The target was an antitoxin VbhA domain-containing protein from Pseudomonadota. Its binding site was mostly helical, with exposed hydrophobic side chains lying among serines, asparagines and arginines.

Target sequence: MIDAATEARRRKNWQFACNSSALSGFETPPEMHAIVERYFKDEISLTETIEALRKFNSQRYLSINAE

Starting binder, a 124-residue nanobody: QVQLQESGGGLVQPGSSLRLSCAASGFKFHLFMMHWVRQAPGKGPEWVSSINDDGTVTNYATSVKGRFSISRDNPSKTLYLQMNSLRPEDSAVYYCAALVLREGDDDDEFRFYRGQGTQVTVSS

The predicted pose of the binder on its target:
Amino acid sequence: MIDAATEARRRKNWQFACNSSALSGFETPPEMHAIVERYFKDEISLTETIEALRKFNSQRYLSINAE
Amino acid sequence: QVQLQESGGGLVQPGSSLRLSCAASGFKFHLFMMHWVRQAPGKGPEWVSSINDDGTVTNYATSVKGRFSISRDNPSKTLYLQMNSLRPEDSAVYYCAALVLREGDDDDEFRFYRGQGTQVTVSS
Repeated sequence: MIDAATEARRRKNWQFACNSSALSGFETPPEMHAIVERYFKDEISLTETIEALRKFNSQRYLSINAE
Repeated sequence: QVQLQESGGGLVQPGSSLRLSCAASGFKFHLFMMHWVRQAPGKGPEWVSSINDDGTVTNYATSVKGRFSISRDNPSKTLYLQMNSLRPEDSAVYYCAALVLREGDDDDEFRFYRGQGTQVTVSS
């Protein structure tokens, strides 16, 4: 079980990265948030998170960027 | 440290083509989705195109679809944007960008990087 401080740090780091990407015109899709949520909870490692995101991005569609 | 360096911009006439390049270093380029974004003077940034890790999946903004083509060469850590049938409204600074995940000191696990940009100006 991961401690609350580590989970909070991971969420803050992700939020900052998402805010930075949104300021450059890229909205992070909900599916990415769901994958990274498992990393916040220490259910998967950072390496496993990267691999899950790679699989998702191989199936991704443009609907989130039609804004 | 992560570095993204765009090149290939210039002043061209409407209907012309340009090819932009982005040289990447300091991260495992082949693991990450890459993006092109652009920003015209007095406007907010606009997402242009994205490409997945191995180049098999590409996405485009509706304003450029059919005219622009994104590609990448993982061995040389280079991202490209082929821009055809250029219009005055395509005039902007073009940036390459990536959301990079890596082991870091404290809070370095997720970082969004963008280069310095290359200017594209399309005018008659």

All structures and changes in binding described here were predicted, not measured. Residues were numbered sequentially along each chain rather than by an antibody scheme.

In the starting model, the binder's CDR3 laid Leu99, Leu101 and Phe110 over a hydrophobic surface that included target Trp14, Leu46 and Ile50. CDR1 and CDR2 met the helix bearing target Arg54, Asn57 and Ser58. This design served as the first lead.

The first variant combined p.Met33Trp in CDR1 with p.Glu103Arg in CDR3. With these edits made, the binder was predicted to bind far worse. Its Met33 had rested against target Asn57 and its Glu103 against target Leu46, but the variant could not be placed reliably. A rigid indole may have been too bulky to replace flexible methionine, although the charge reversal could also have contributed.

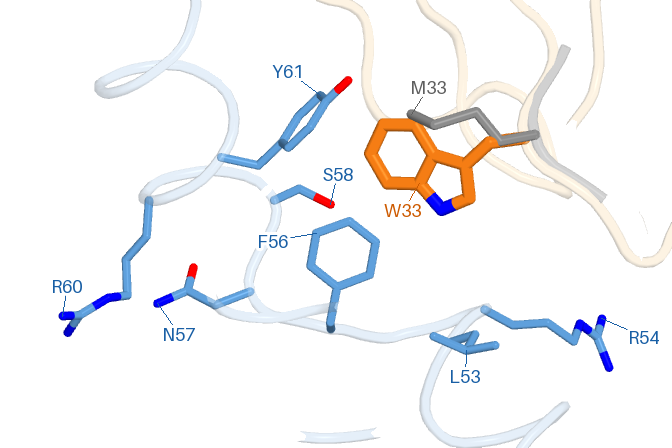
The p.Met33Trp edit near target Arg54, Asn57 and Tyr61, with the old side chain gray, the new one orange and target residues blue. These views use one predicted model apiece and draw its polar contacts as dashes; only those that persist from model to model count as bonds in the text.

Within the binder, p.Leu31Glu in CDR1 and p.Asp53Trp in CDR2 together sharply decreased predicted affinity. Both original residues had leaned on target Arg54, with Asp53 also forming a salt bridge to it. No dependable model of the new complex emerged. Tryptophan could not have kept that bridge, and an acid at position 31 was apparently no substitute.

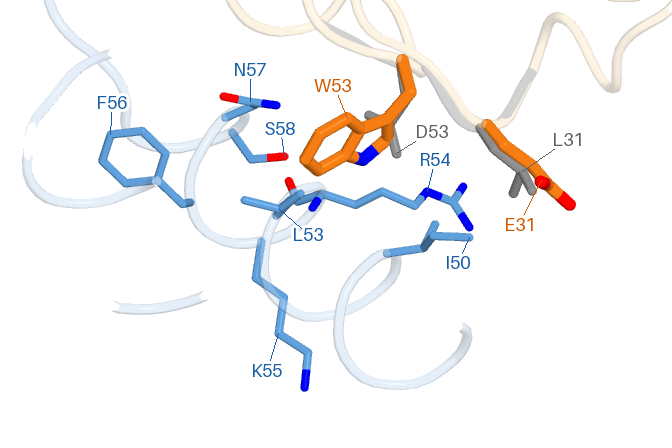
The p.Leu31Glu and p.Asp53Trp edits, laid onto the earlier design's pose, near target Ile50 and Arg54.

The computed verdict on p.Leu31Arg in CDR1 with p.Asp107Glu in CDR3 was detrimental. Binder Leu31 had made nonpolar contact with target Ile50 and Arg54, whereas arginine brought a like charge close to Arg54. At binder position 107, the longer acid exchanged a salt bridge with target Arg9 for a backbone hydrogen bond. Either the repulsion or the lost ion pair could have explained the decline.

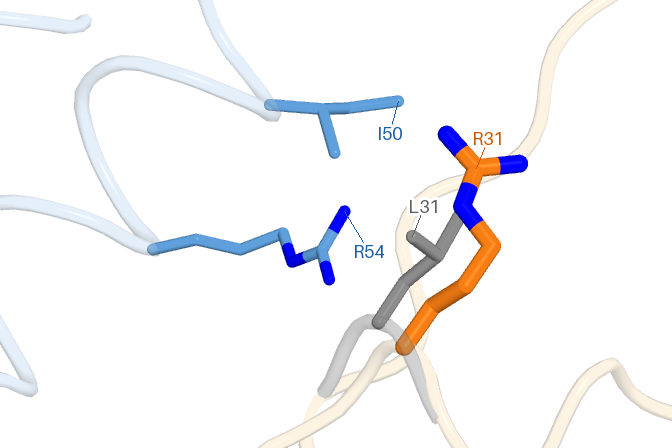
The p.Leu31Arg edit beside target Ile50 and Arg54.

Pairing p.Met33Gly in CDR1 with p.Val57Lys in CDR2 greatly reduced predicted target engagement relative to the current lead. The methionine and valine had covered target Asn57 and Ser58, respectively, and the variant's position on the target was uncertain. Glycine may have left a gap, while lysine may have been hard to accommodate in place of a compact, uncharged group.

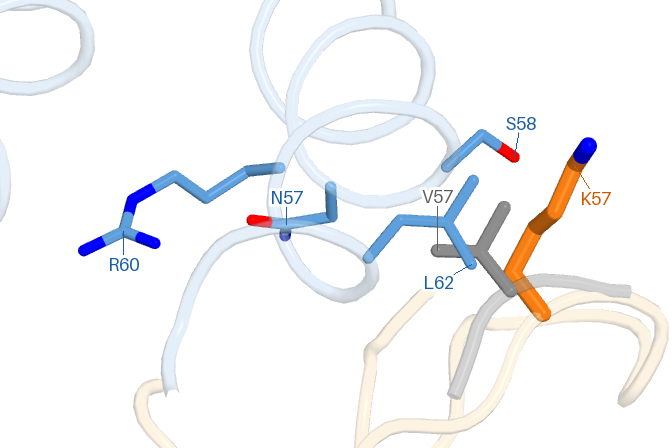
The p.Val57Lys edit near target Asn57, Ser58 and Arg60.

When p.His30Asp in CDR1 and p.Leu101Ala in CDR3 were made, the binder was expected to bind better, and this variant became the current lead. Binder residue 30 only grazed target Arg54 before and after. Binder Leu101 had reached target Leu46, Ile50 and Leu53, of which alanine kept only Ile50, and binder Phe110 stopped pressing against target Asn13. These losses did not explain the gain. Aspartate may have complemented the nearby arginine, or alanine may have eased crowding, but neither edit was tested alone.

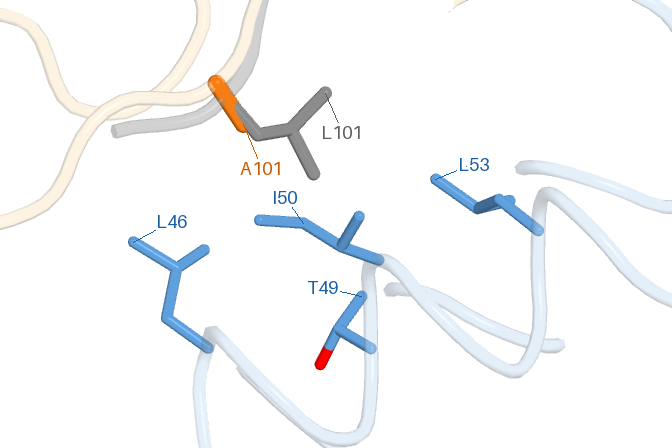
The p.Leu101Ala edit among target Leu46, Ile50 and Leu53.

Within CDR2, p.Ser50Thr and p.Asp53Ser decreased the modelled affinity. Binder residue 50 remained at the fringe of target Phe26, while binder Ser53 still lay against target Arg54 but lacked the salt bridge. Nearby contacts also shifted, with binder Met33 leaving target Tyr61 for Phe26 and Met32. The missing charge pair seemed the likeliest cause, since a neutral hydroxyl offers arginine less attraction than a carboxylate.

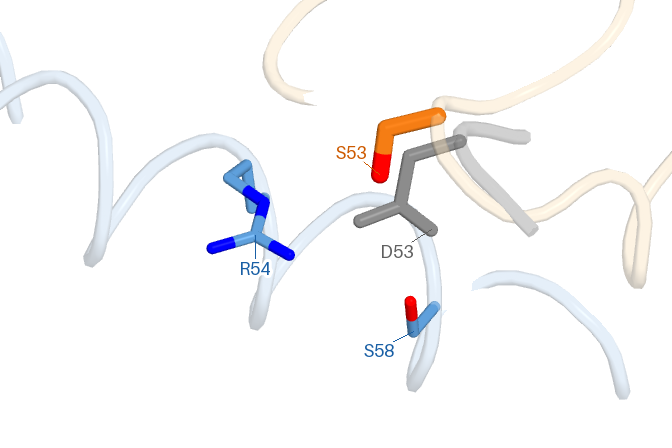
The p.Asp53Ser edit beside target Arg54 and Ser58.

For p.Val57Leu alone, in CDR2, the predicted verdict was detrimental. In the current lead the valine sat against target Tyr61, and leucine met target Ser58 and Leu62 instead. Because both side chains are hydrophobic, shape probably made the difference, with the shorter, beta-branched valine fitting this spot more comfortably.

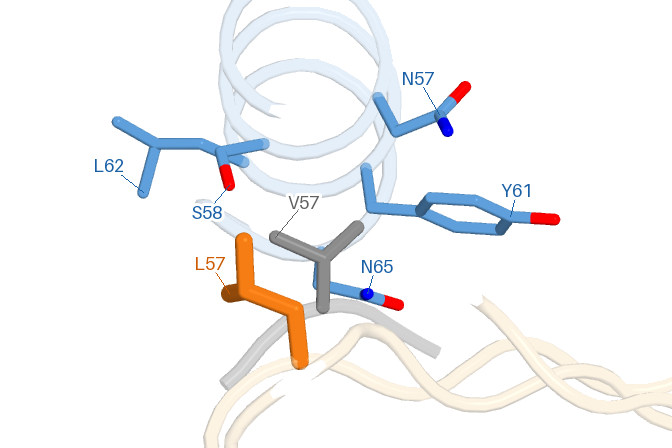
The p.Val57Leu edit near target Ser58, Tyr61 and Leu62.

The effect of p.Glu103Lys, in CDR3, was improved target engagement in the prediction, and the edit was carried forward. In the preceding lead, the glutamate had formed a hydrogen bond with target Thr47. Lysine merely brushed target Leu46, while binder Val57 gained contact with target Leu62. The local contacts offered little explanation, but a positive charge may have helped balance a very acidic CDR3.

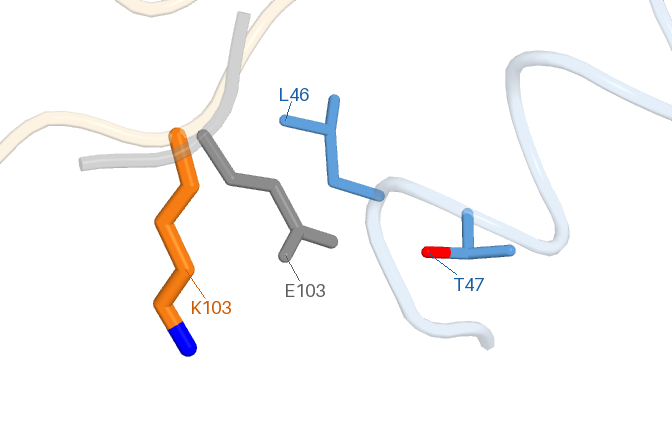
The p.Glu103Lys edit beside target Leu46 and Thr47.

With p.Arg111Gln and p.Phe112Pro made in CDR3, the binder was predicted to bind far worse. Its Arg111 had been only marginally in reach of target Ala17, but its Phe112 had spread across target Ser20, Ser21 and Ser24. The variant had no trustworthy docked arrangement. Small residues on a helix leave room for an aromatic ring to lie flat, so losing the ring, or constraining the backbone with proline, was a plausible cause.

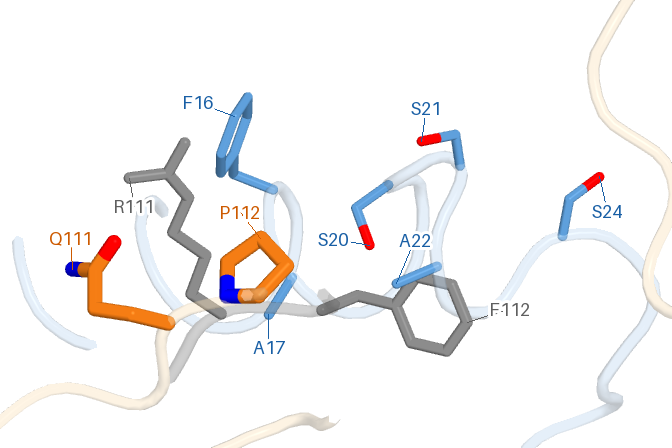
The p.Arg111Gln and p.Phe112Pro edits near target Ala17, Ser20, Ser21 and Ser24.

Introducing p.Met33Tyr in CDR1 and p.Asn52Thr in CDR2 greatly decreased the binder's computed affinity. Tyrosine preserved methionine's contacts with target Asn57 and Tyr61 and added a hydrogen bond to the backbone of target Ser58. Threonine gave up asparagine's hydrogen bond to that serine and settled against target Tyr61. The new bond apparently could not offset the loss of the old one or the cost of fitting a larger ring.

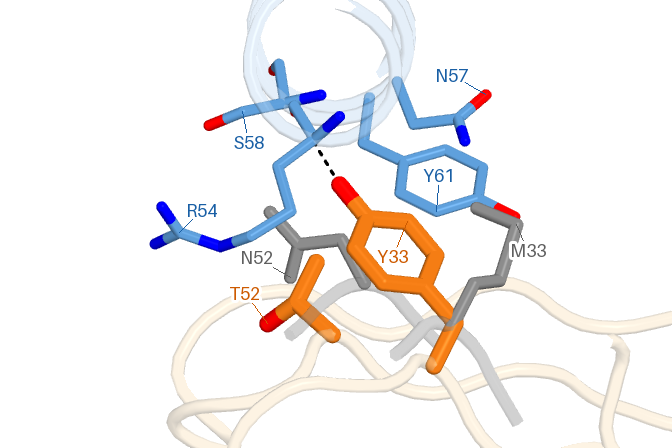
The p.Met33Tyr and p.Asn52Thr edits near target Asn57, Ser58 and Tyr61.

A CDR3 variant carrying p.Ala101Phe and p.Phe112Pro was predicted to be strongly detrimental. The alanine had been tucked against target Ile50 and the original phenylalanine against the target's serine patch, but the new contacts could not be established. Since the same proline had appeared in an earlier steep decline, this result said little about whether position 101 could hold a ring.

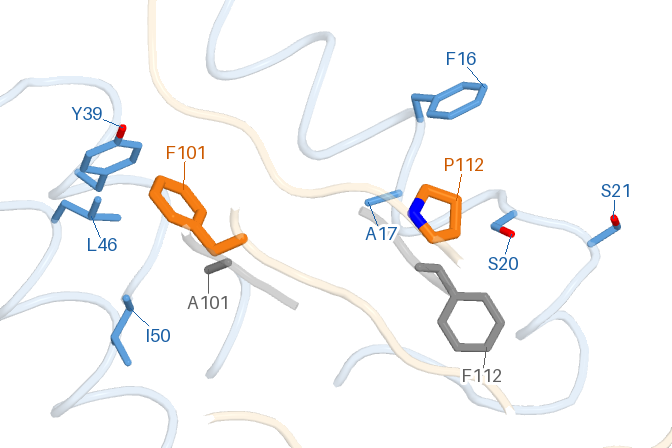
The p.Ala101Phe and p.Phe112Pro edits with target Ser20, Ser21, Leu46 and Ile50.

Together, p.His35Ile in CDR1 and p.Asp108Glu in CDR3 improved modelled engagement relative to the current lead, and both were kept. Isoleucine contacted target Phe26, as histidine had, and binder residue 108 stayed at the edge of target Asn13. Binder Met33 and framework Trp47 now also closed around Phe26, and framework Val37 reached target Ser24. In exchange, binder Met33 and Val57 left target Tyr61 and Leu62, respectively. A more hydrophobic pocket for the target's ring was a reasonable explanation, though the edits were not separated.

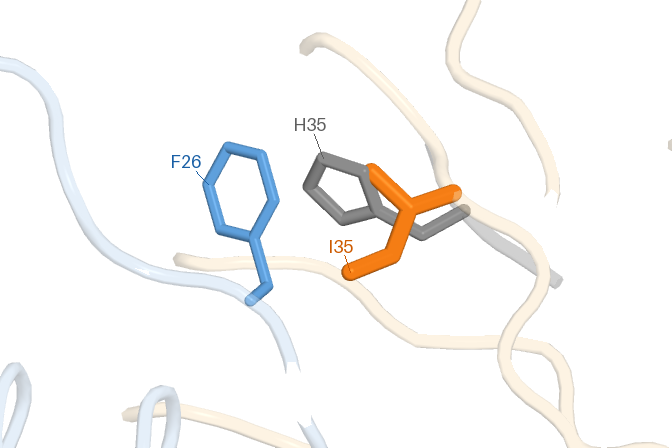
The p.His35Ile edit beside target Phe26.

Once p.Asn52Ser in CDR2 and p.Phe112Ser in CDR3 were made, far weaker binding was expected. Binder Asn52 had touched target Asn57 and hydrogen-bonded to Ser58, while binder Phe112 had covered the serine patch. Modelling did not settle on a convincing complex. Serine lacks proline's backbone constraint, which suggested that the ring itself mattered, although shortening residue 52 may have shared the blame.

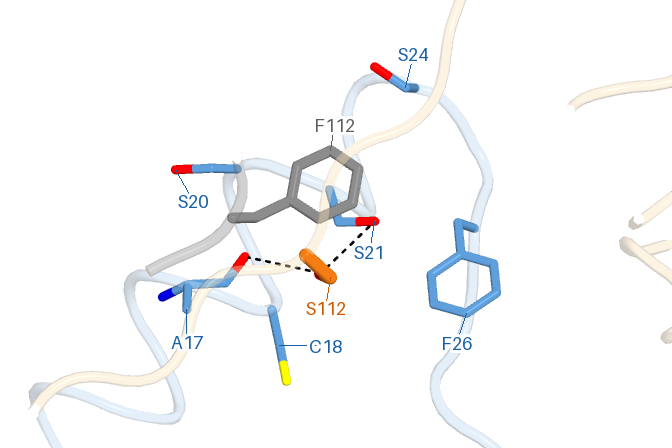
The p.Phe112Ser edit near target Ser20, Ser21 and Ser24.

Within CDR3, p.Asp107Tyr and p.Arg111His lowered predicted affinity. Tyrosine still lay along target Arg9 but could not reproduce aspartate's salt bridge, and binder residue 111 only skimmed target Ala17 in either form. As at binder position 53, touching a target arginine seemed less useful than pairing with its charge.

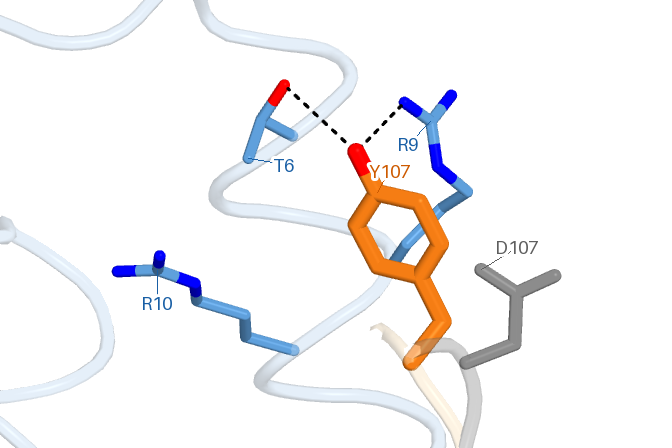
The p.Asp107Tyr edit near target Thr6, Arg9 and Arg10.

The computed verdict on p.Leu31Asp in CDR1 with p.Phe112Gln in CDR3 was severely detrimental. The leucine had flanked target Arg54 and the phenylalanine had covered the target's serines, and without them the binding geometry was unresolved. Both edits replaced nonpolar surface with polar groups, which cost more to remove from water and may have found no well-placed partners.

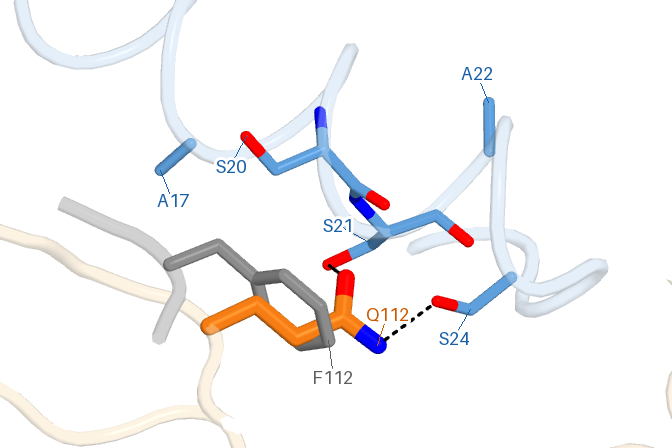
The p.Phe112Gln edit near target Ala17, Ser20, Ser21 and Ser24.

The joint effect of p.Leu99Ile and p.Phe112Pro, both in CDR3, was much poorer predicted engagement than that of the current lead. Binder Leu99 had nestled against target Trp14 and Ala17, near the serines covered by binder Phe112. No reliable placement was found. Isoleucine's different branching may have mattered, but the recurring loss of the phenylalanine was the simpler explanation.

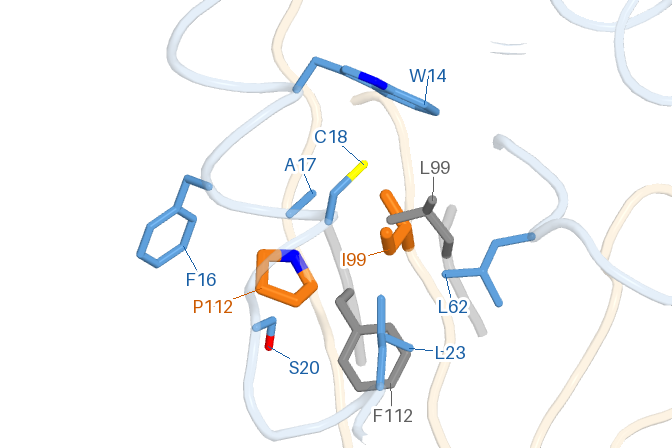
The p.Leu99Ile and p.Phe112Pro edits near target Trp14, Ala17 and Ser20.

With p.Glu109Arg alone made in CDR3, the binder was predicted to bind worse. The glutamate had lain against target Tyr39 and Leu46, with a hydrogen bond to Tyr39 and a backbone hydrogen bond to target Asn13. Arginine simply rested on Asn13, and binder Phe110 also lost its backbone bond to that residue. Binder Glu108 picked up contacts with Tyr39 and Leu46, suggesting that the loop had shifted without fully compensating.

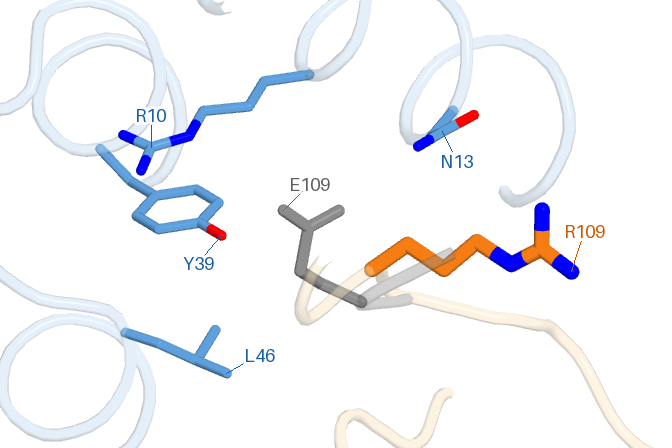
The p.Glu109Arg edit among target Asn13, Tyr39 and Leu46.

The best design overall carried p.His30Asp, p.His35Ile, p.Leu101Ala, p.Glu103Lys and p.Asp108Glu. It was predicted to bind far better than the starting nanobody, and its interface was modelled with confidence. In that model, binder Lys103 formed a hydrogen bond with target Thr47.

Final sequence: QVQLQESGGGLVQPGSSLRLSCAASGFKFDLFMMIWVRQAPGKGPEWVSSINDDGTVTNYATSVKGRFSISRDNPSKTLYLQMNSLRPEDSAVYYCAALVARKGDDDEEFRFYRGQGTQVTVSS

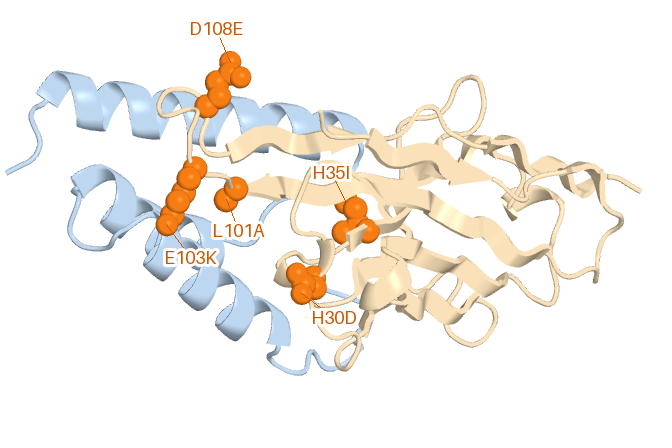
The whole final complex, with the target pale blue, the binder pale orange and side chains that differ from the start as orange spheres.

Against this target, the predictions favored a hydrophobic CDR3 core, with binder Leu99 and Phe110 around target Trp14 and an aromatic ring at binder position 112 over target Ser20, Ser21 and Ser24. Every variant lacking that ring fared far worse, although each also carried another edit. They also favored enclosing target Phe26 with binder Met33, Ile35 and Trp47. Around these patches, the preferred polar pairings were binder Asp53 with target Arg54, binder Asp107 with target Arg9, binder Asn52 with target Ser58, and binder Glu109 with target Tyr39 and Asn13.

Elsewhere on the binder, the predictions favored valine at 57, lysine at 103 and, as a pair, aspartate at 30 with alanine at 101. Single edits argued against leucine at 57 and arginine at 109. Paired edits argued, less directly, against placing a charge at 31, replacing Met33 with glycine or a bulky ring, giving up either salt bridge, or removing Phe112.